The target is a putative MerR family transcriptional regulator from Actinomycetes, possibly a single domain of the full protein.

Target sequence: MQIGDAARMTGSSVRSLRHYEAEGLITPGRCANGHRDYCRTTIDDVVVIRGLLGHGLPIRLIRRLSDKGTRPIRDAILDPTEPDLRREIEDHVGALTRSIDELTLRRDALRELLTPPGPIIEPAR

Starting binder, a 67-residue helical minibinder: MNETEKFALLIKVPKLEKAMREGPASGMTEAEIKAGARELLKIAEENMAEDDAYYTMAHRILKELIA

Predicted complex (target, then binder):
Amino acid sequence: MQIGDAARMTGSSVRSLRHYEAEGLITPGRCANGHRDYCRTTIDDVVVIRGLLGHGLPIRLIRRLSDKGTRPIRDAILDPTEPDLRREIEDHVGALTRSIDELTLRRDALRELLTPPGPIIEPAR
Amino acid sequence: MNETEKFALLIKVPKLEKAMREGPASGMTEAEIKAGARELLKIAEENMAEDDAYYTMAHRILKELIA
Repeated sequence: MQIGDAARMTGSSVRSLRHYEAEGLITPGRCANGHRDYCRTTIDDVVVIRGLLGHGLPIRLIRRLSDKGTRPIRDAILDPTEPDLRREIEDHVGALTRSIDELTLRRDALRELLTPPGPIIEPAR
Repeated sequence: MNETEKFALLIKVPKLEKAMREGPASGMTEAEIKAGARELLKIAEENMAEDDAYYTMAHRILKELIA
């Protein structure tokens, strides 16, 4: 599969795929004409990489996932056993949790502005 | 289905593969893993386009697990 087809199949750009290769995240093969050859496993890795980046995992952590295993990134994410890497991923999750809490508080505060004042409370139902 | 919901579904797929490889140590039986795979496949088929990259990857792997 050529790079243009790989970009379409993964929802990526050709520029992004070349960037992933340059960062060492993927290693596409070569055709007889010297063009890049994207196999199914490389396509799967790109899909996972795109999802991880889109959800806030920085490329340096994704690179460490791929550098730590002899396995493709889609397998490496199943077992991020390196303690420092695991901690950094846990820190990112914690930051997202704190952001969710902050947004929830903001949402609830704004909802109170939209709630009409209720001078009457019904203590019995 | 938005991109986050599709990615969340996709992430569950490799976890079922890992559970199948680990067997009883995973805390799941083969029947439970296959039932989970069938449920995820149904969700993907009902909510994702056939040309979606997340769908293509998930569909292939889930079919292999169910077989």

The site is mostly helical. The target's Val47, Val48, Gly51, Leu52, Ile77 and Leu78 form a nonpolar surface, accompanied by the polar Thr10 and His55 and the charged Arg40, Asp44, Arg50, Arg74 and Asp75. The binder meets it with helices 1 and 3. All structures here are models, and every effect on binding comes from a computed interface score rather than a measurement.

## Variant 1: position 14

Replacing proline 14 with tyrosine in binder helix 1 increases predicted affinity. Proline rests against the target's Leu78, whereas tyrosine reaches Val48 and Arg74. The longer reach probably helps, as may removing a proline from a helix. Although binder Thr4 loses its hydrogen bond to target His55, this becomes the working design.

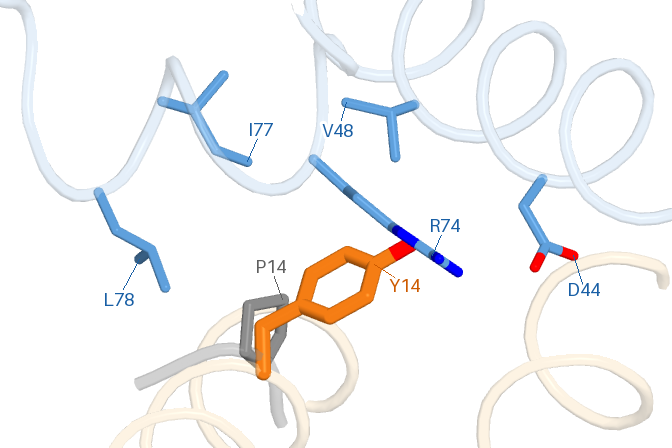
Proline 14 to tyrosine, with the old side chain gray, the new one orange, and target residues including Val48, Arg74 and Leu78 blue. The close-ups each come from a single predicted structure, whose polar contacts are dashed; only those that persist from model to model count as bonds in the text.

## Variant 2: positions 15, 53 and 57

Lysine 15 to tryptophan in helix 1, with alanine 53 to tyrosine and methionine 57 to glutamate in helix 3, is predicted to impair binding. The original residues touch the target at Leu78, at Thr10, and at Asp44 and Val47, respectively. The variant cannot be placed reliably. A glutamate beside target Asp44 could be repelled, but the added bulk may also contribute.

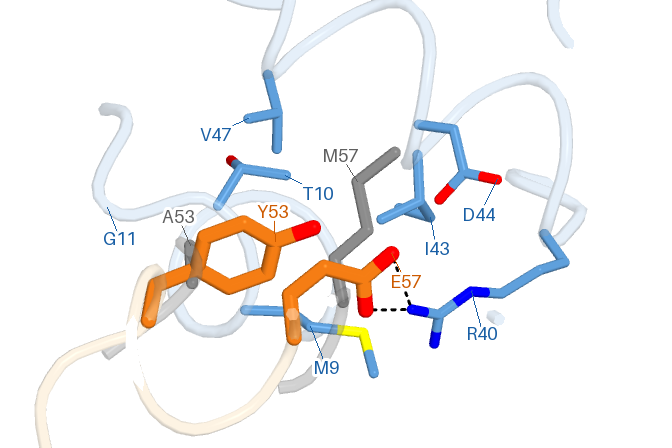
Alanine 53 to tyrosine and methionine 57 to glutamate, with target Thr10, Asp44 and Val47.

## Variant 3: position 14

With tyrosine 14 to glutamate, predicted affinity decreases sharply. No dependable binding arrangement emerges. Tyrosine lies against the target's Val48 and Arg74, and the likely cost of burying a carboxylate beside the valine seems to outweigh any attraction to the arginine.

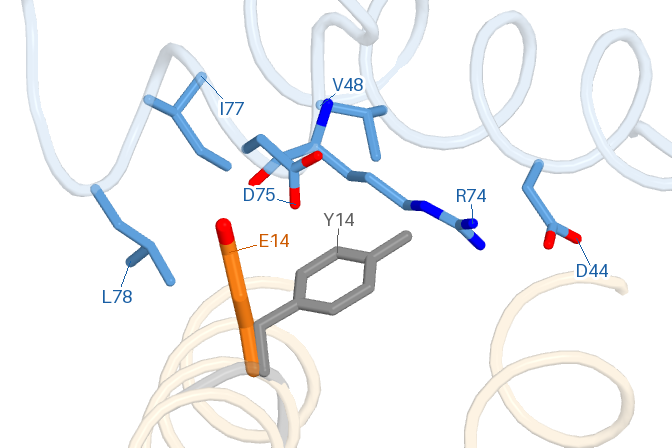
Tyrosine 14 to glutamate, laid onto the earlier pose, with target Val48, Arg74 and Leu78.

## Variant 4: positions 12, 50 and 60

The combination of lysine 12 to arginine in helix 1, glutamate 50 to lysine in a loop and arginine 60 to tyrosine in helix 3 is superior by the score. Only position 60 contacts the target. Arginine there forms a salt bridge with target Asp44 but sits close to the positive Arg40 and Arg74, while tyrosine merely grazes Arg40.

Elsewhere, binder Thr4 and Tyr14 gain hydrogen bonds to target His55 and Asp44, respectively, and binder Met57 loses contact with Asp44 and Val47. Relief of charge repulsion is a plausible explanation, though it is not isolated here. All three replacements enter the working design.

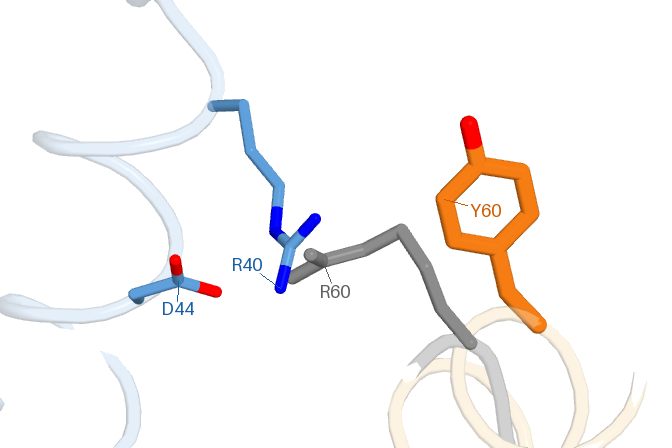
Arginine 60 to tyrosine, with target Arg40 and Asp44.

## Variant 5: positions 11, 17 and 54

Isoleucine 11 to methionine and glutamate 17 to tryptophan in helix 1, plus tyrosine 54 to asparagine in helix 3, are predicted to impair binding severely. In the working design, Ile11 touches target Ile77, Glu17 forms salt bridges with target Arg40 and Arg74, and Tyr54 covers target Val47. The variant's placement is uncertain. Giving up both charge pairing and aromatic surface may explain the decline.

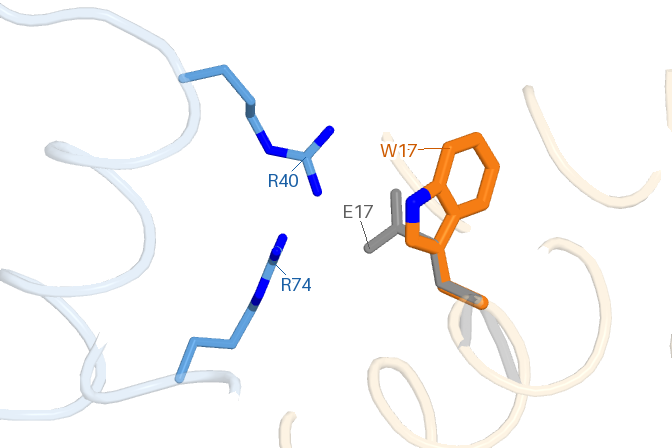
Glutamate 17 to tryptophan, laid onto the earlier pose, with target Arg40 and Arg74.

## Variant 6: position 7

Changing phenylalanine 7 to tryptophan in helix 1 decreases predicted affinity. Both rings lie against the target's Gly51, Leu52 and His55, and tryptophan adds a hydrogen bond to the Val47 backbone. Binder Tyr14, however, loses contact with target Leu78. The larger ring may disturb the seating of the helix by more than the new bond repays.

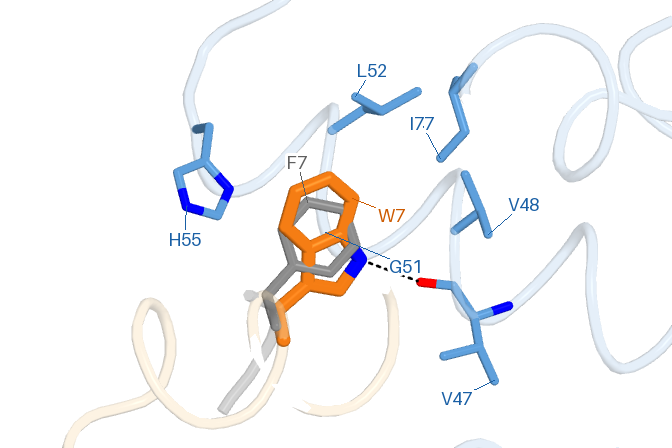
Phenylalanine 7 to tryptophan, with target Val47, Gly51, Leu52 and His55.

## Variant 7: position 14

Changing tyrosine 14 to methionine increases predicted affinity greatly. Methionine gives up the hydrogen bond to target Asp44 but keeps the contacts with Val48, Arg74 and Leu78. On helix 3, binder Tyr54 now reaches target Gly51, and binder Met57 returns to Asp44 and Val47.

A flexible nonpolar chain probably fits this patch better than a rigid ring and lets helix 3 settle. The gain comes despite other losses, including the salt bridge from binder Glu17 to target Arg40. Met14 is carried forward.

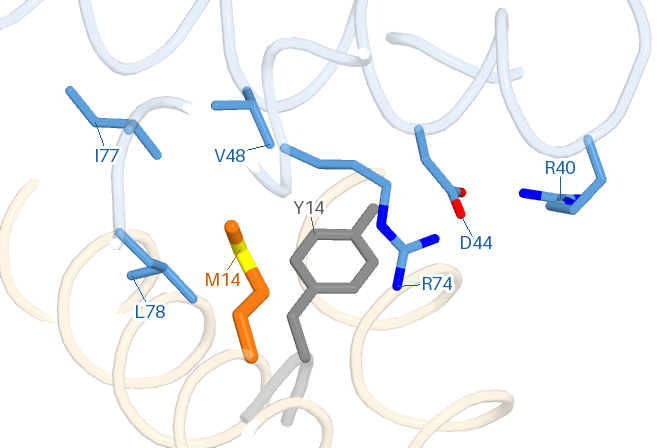
Tyrosine 14 to methionine, with target Asp44, Val48, Arg74 and Leu78.

## Variant 8: position 54

Tyrosine 54 to phenylalanine is far inferior by the score. Tyrosine lies across the target's Val47, Arg50 and Gly51, but phenylalanine meets Met9 in a shifted pose. Binder Thr4 loses its hydrogen bond to target His55, and binder Glu17 its salt bridge to Arg74. The hydroxyl appears to matter, although it has no evident hydrogen-bond partner and the contacts do not explain why.

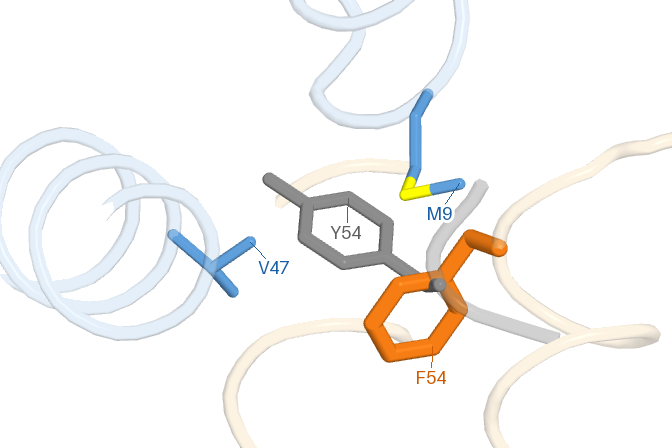
Tyrosine 54 to phenylalanine, with the old binder laid onto the new pose beside target Met9 and Val47.

## Variant 9: positions 14, 49 and 60

When methionine 14 to valine, alanine 49 to proline in a loop and tyrosine 60 to arginine are combined, predicted affinity decreases. The shorter valine keeps the target's Arg74 and Leu78 but misses Val48. Position 49 has no lasting target contact either way.

In the working design, Tyr60 now hydrogen-bonds to target Asp44 and Arg74. Arginine trades those bonds for a salt bridge to Asp44 and again brings positive charge near Arg40 and Arg74. Poorer packing and repulsion could both contribute.

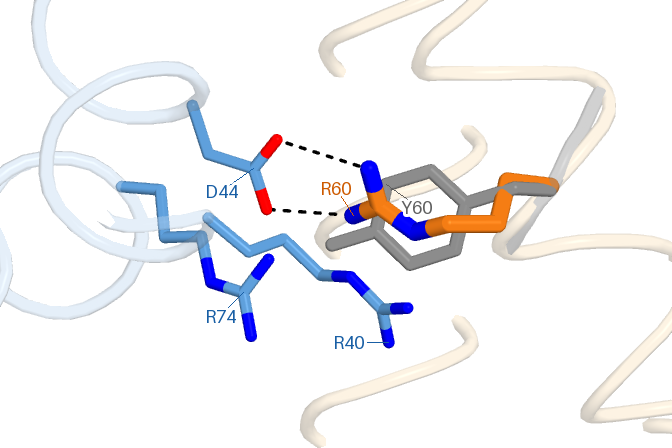
Tyrosine 60 to arginine, with target Arg40, Asp44 and Arg74.

## Variant 10: positions 4, 7 and 14

Threonine 4 to leucine, phenylalanine 7 to glutamate and methionine 14 to alanine together cause a large decrease in predicted affinity. The model finds no convincing pose. Helix 1 loses the hydroxyl that bonds to target His55, the ring over Gly51 and Leu52, and the chain spanning Val48, Arg74 and Leu78. Too little of its binding face probably remains.

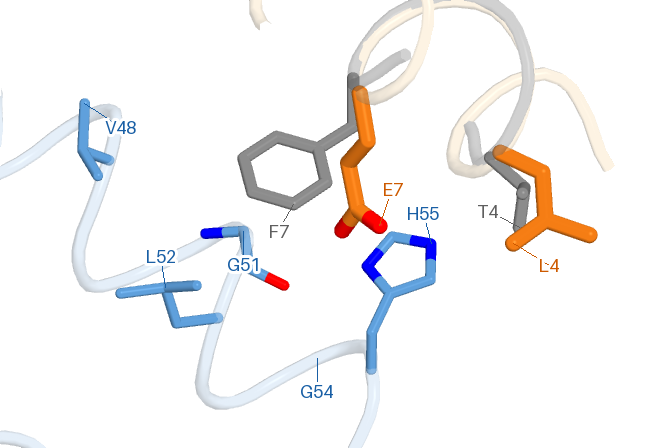
Phenylalanine 7 to glutamate and threonine 4 to leucine, laid onto the earlier pose, with target Gly51, Leu52 and His55.

## Variant 11: positions 15, 30 and 53

A variant carrying lysine 15 to arginine, glutamate 30 to arginine and alanine 53 to proline is inferior by the score. Binder positions 15 and 53 still touch target Leu78 and Thr10, respectively, and position 30 in helix 2 has no stable target contact. Binder Tyr54 loses contact with target Arg50. Proline may distort helix 3 just beside that tyrosine, though the charge reversal cannot be excluded.

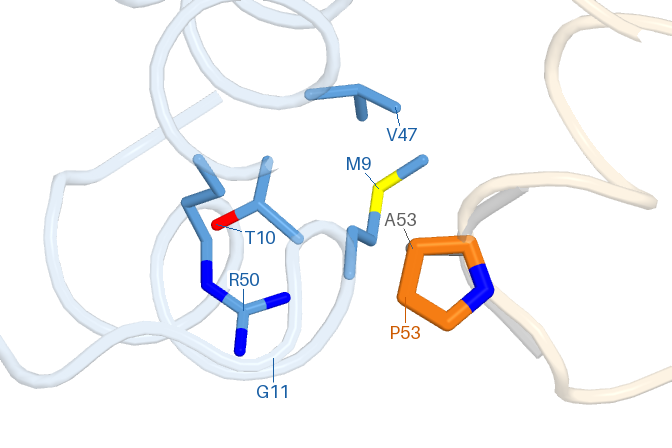
Alanine 53 to proline, with target Thr10, Val47 and Arg50.

## Variant 12: position 61

Isoleucine 61 to proline in helix 3 is predicted to impair binding greatly. Isoleucine only brushes target Arg74, and proline makes no persistent contact. The effects spread, however: binder Thr4 loses its hydrogen bond to target His55, and binder Tyr54 and Tyr60 lose their packing against Gly51 and Arg40. Proline lacks the backbone NH that a helix uses for hydrogen bonding, so it probably deforms the support for these residues.

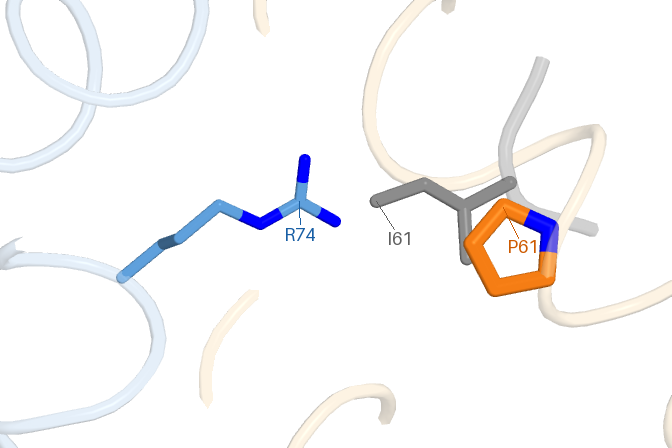
Isoleucine 61 to proline, with target Arg74.

## Variant 13: position 17

After glutamate 17 to histidine, predicted affinity decreases steeply. The salt bridge to target Arg74 disappears, and the mostly neutral histidine finds no regular partner. Binder Thr4 also separates from target His55, suggesting that the charge pair helps position all of helix 1.

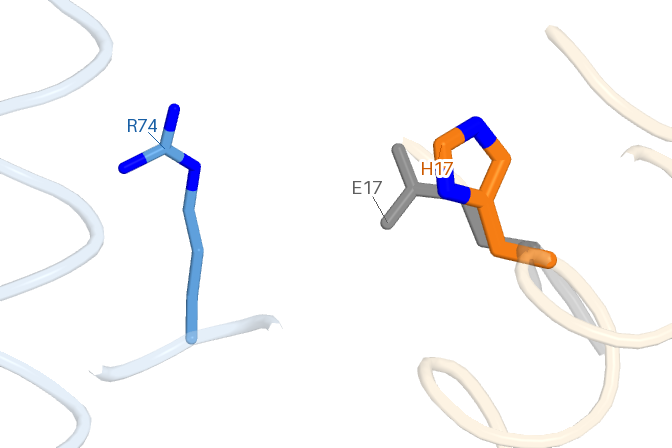
Glutamate 17 to histidine, with target Arg74.

## Variant 14: positions 4, 17 and 54

Threonine 4 to leucine, glutamate 17 to aspartate and tyrosine 54 to phenylalanine give a design far inferior by the score. Leucine touches target His55 without the hydrogen bond. Aspartate keeps the negative charge but is apparently too short to reach target Arg74. Binder Phe54 retains the target's Val47, Arg50 and Gly51 this time, so removing the hydroxyl does not always displace the ring. The loss cannot be assigned to one replacement.

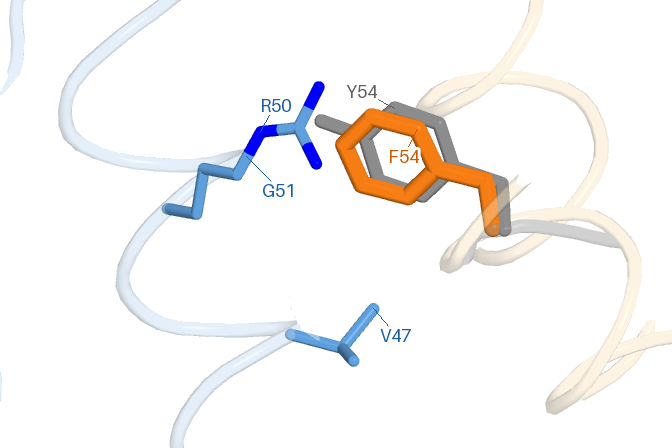
Tyrosine 54 to phenylalanine, with target Val47, Arg50 and Gly51.

## Variant 15: position 11

Isoleucine 11 to phenylalanine is predicted to impair binding. Isoleucine makes only glancing contact with target Leu78, while the ring engages both Ile77 and Leu78. In exchange, binder Lys15 loses Leu78 and binder Thr4 loses its hydrogen bond to His55. The extra bulk may nudge helix 1 out of position.

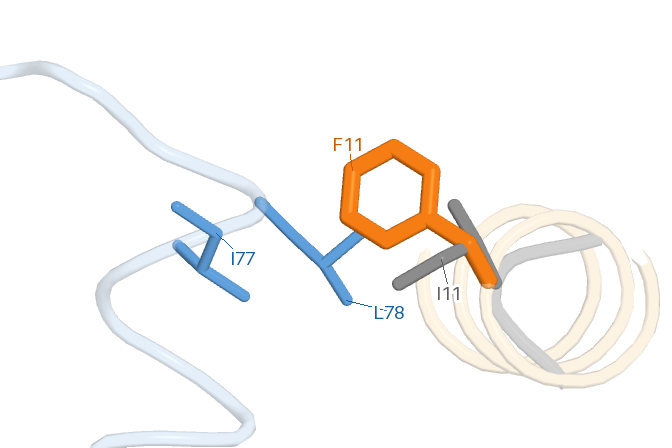
Isoleucine 11 to phenylalanine, with target Ile77 and Leu78.

## Variant 16: position 7

With phenylalanine 7 to threonine, predicted affinity decreases greatly. The binder no longer has a well-defined placement. A small polar side chain presumably cannot cover the target's Gly51, Leu52 and His55 as the ring does, especially since glycine offers no side chain to fill the gap.

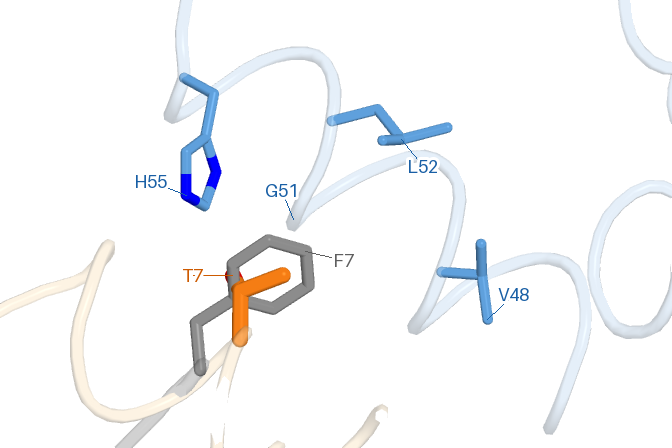
Phenylalanine 7 to threonine, with target Gly51, Leu52 and His55.

## The resulting design

The best design is variant 7, which is far superior to the start by the score and has a confidently predicted interface. It carries lysine 12 to arginine, proline 14 to methionine, glutamate 50 to lysine and arginine 60 to tyrosine.

Final sequence: MNETEKFALLIRVMKLEKAMREGPASGMTEAEIKAGARELLKIAEENMAKDDAYYTMAHYILKELIA

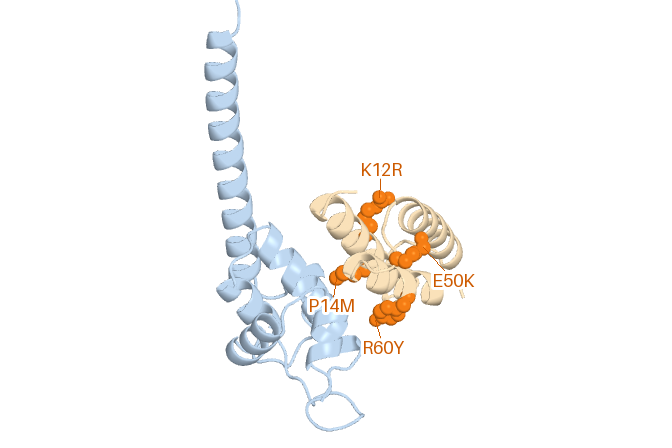
The final complex, with the target pale blue, the binder pale orange and side chains that differ from the start as orange spheres.

## What the target wants

On binder helix 1, the predictions favor nonpolar side chains of matched size: phenylalanine at 7 over target Gly51, Leu52 and His55, and methionine at 14 against Val48, Arg74 and Leu78. They also favor glutamate at 17, with the charge and reach to pair with target Arg74. In the final model, binder Thr4 bonds to target His55, binder Lys15 and Lys18 touch Leu78, and binder Arg21 pairs with Asp75, though none of these is tested alone.

On helix 3, the predictions favor tyrosine at 54, hydroxyl included, over target Val47, Arg50 and Gly51. Combined replacements give weaker support for alanine at 53, methionine at 57 and a neutral, hydrogen-bonding tyrosine at 60 among the target's Arg40, Asp44 and Arg74.

The predictions disfavor proline within the contacting helices, negative charge at 14, a small polar residue at 7, larger rings at 7 or 11, and probably positive charge at 60. An added hydrogen bond or contact is worth judging by what it displaces elsewhere along the interface.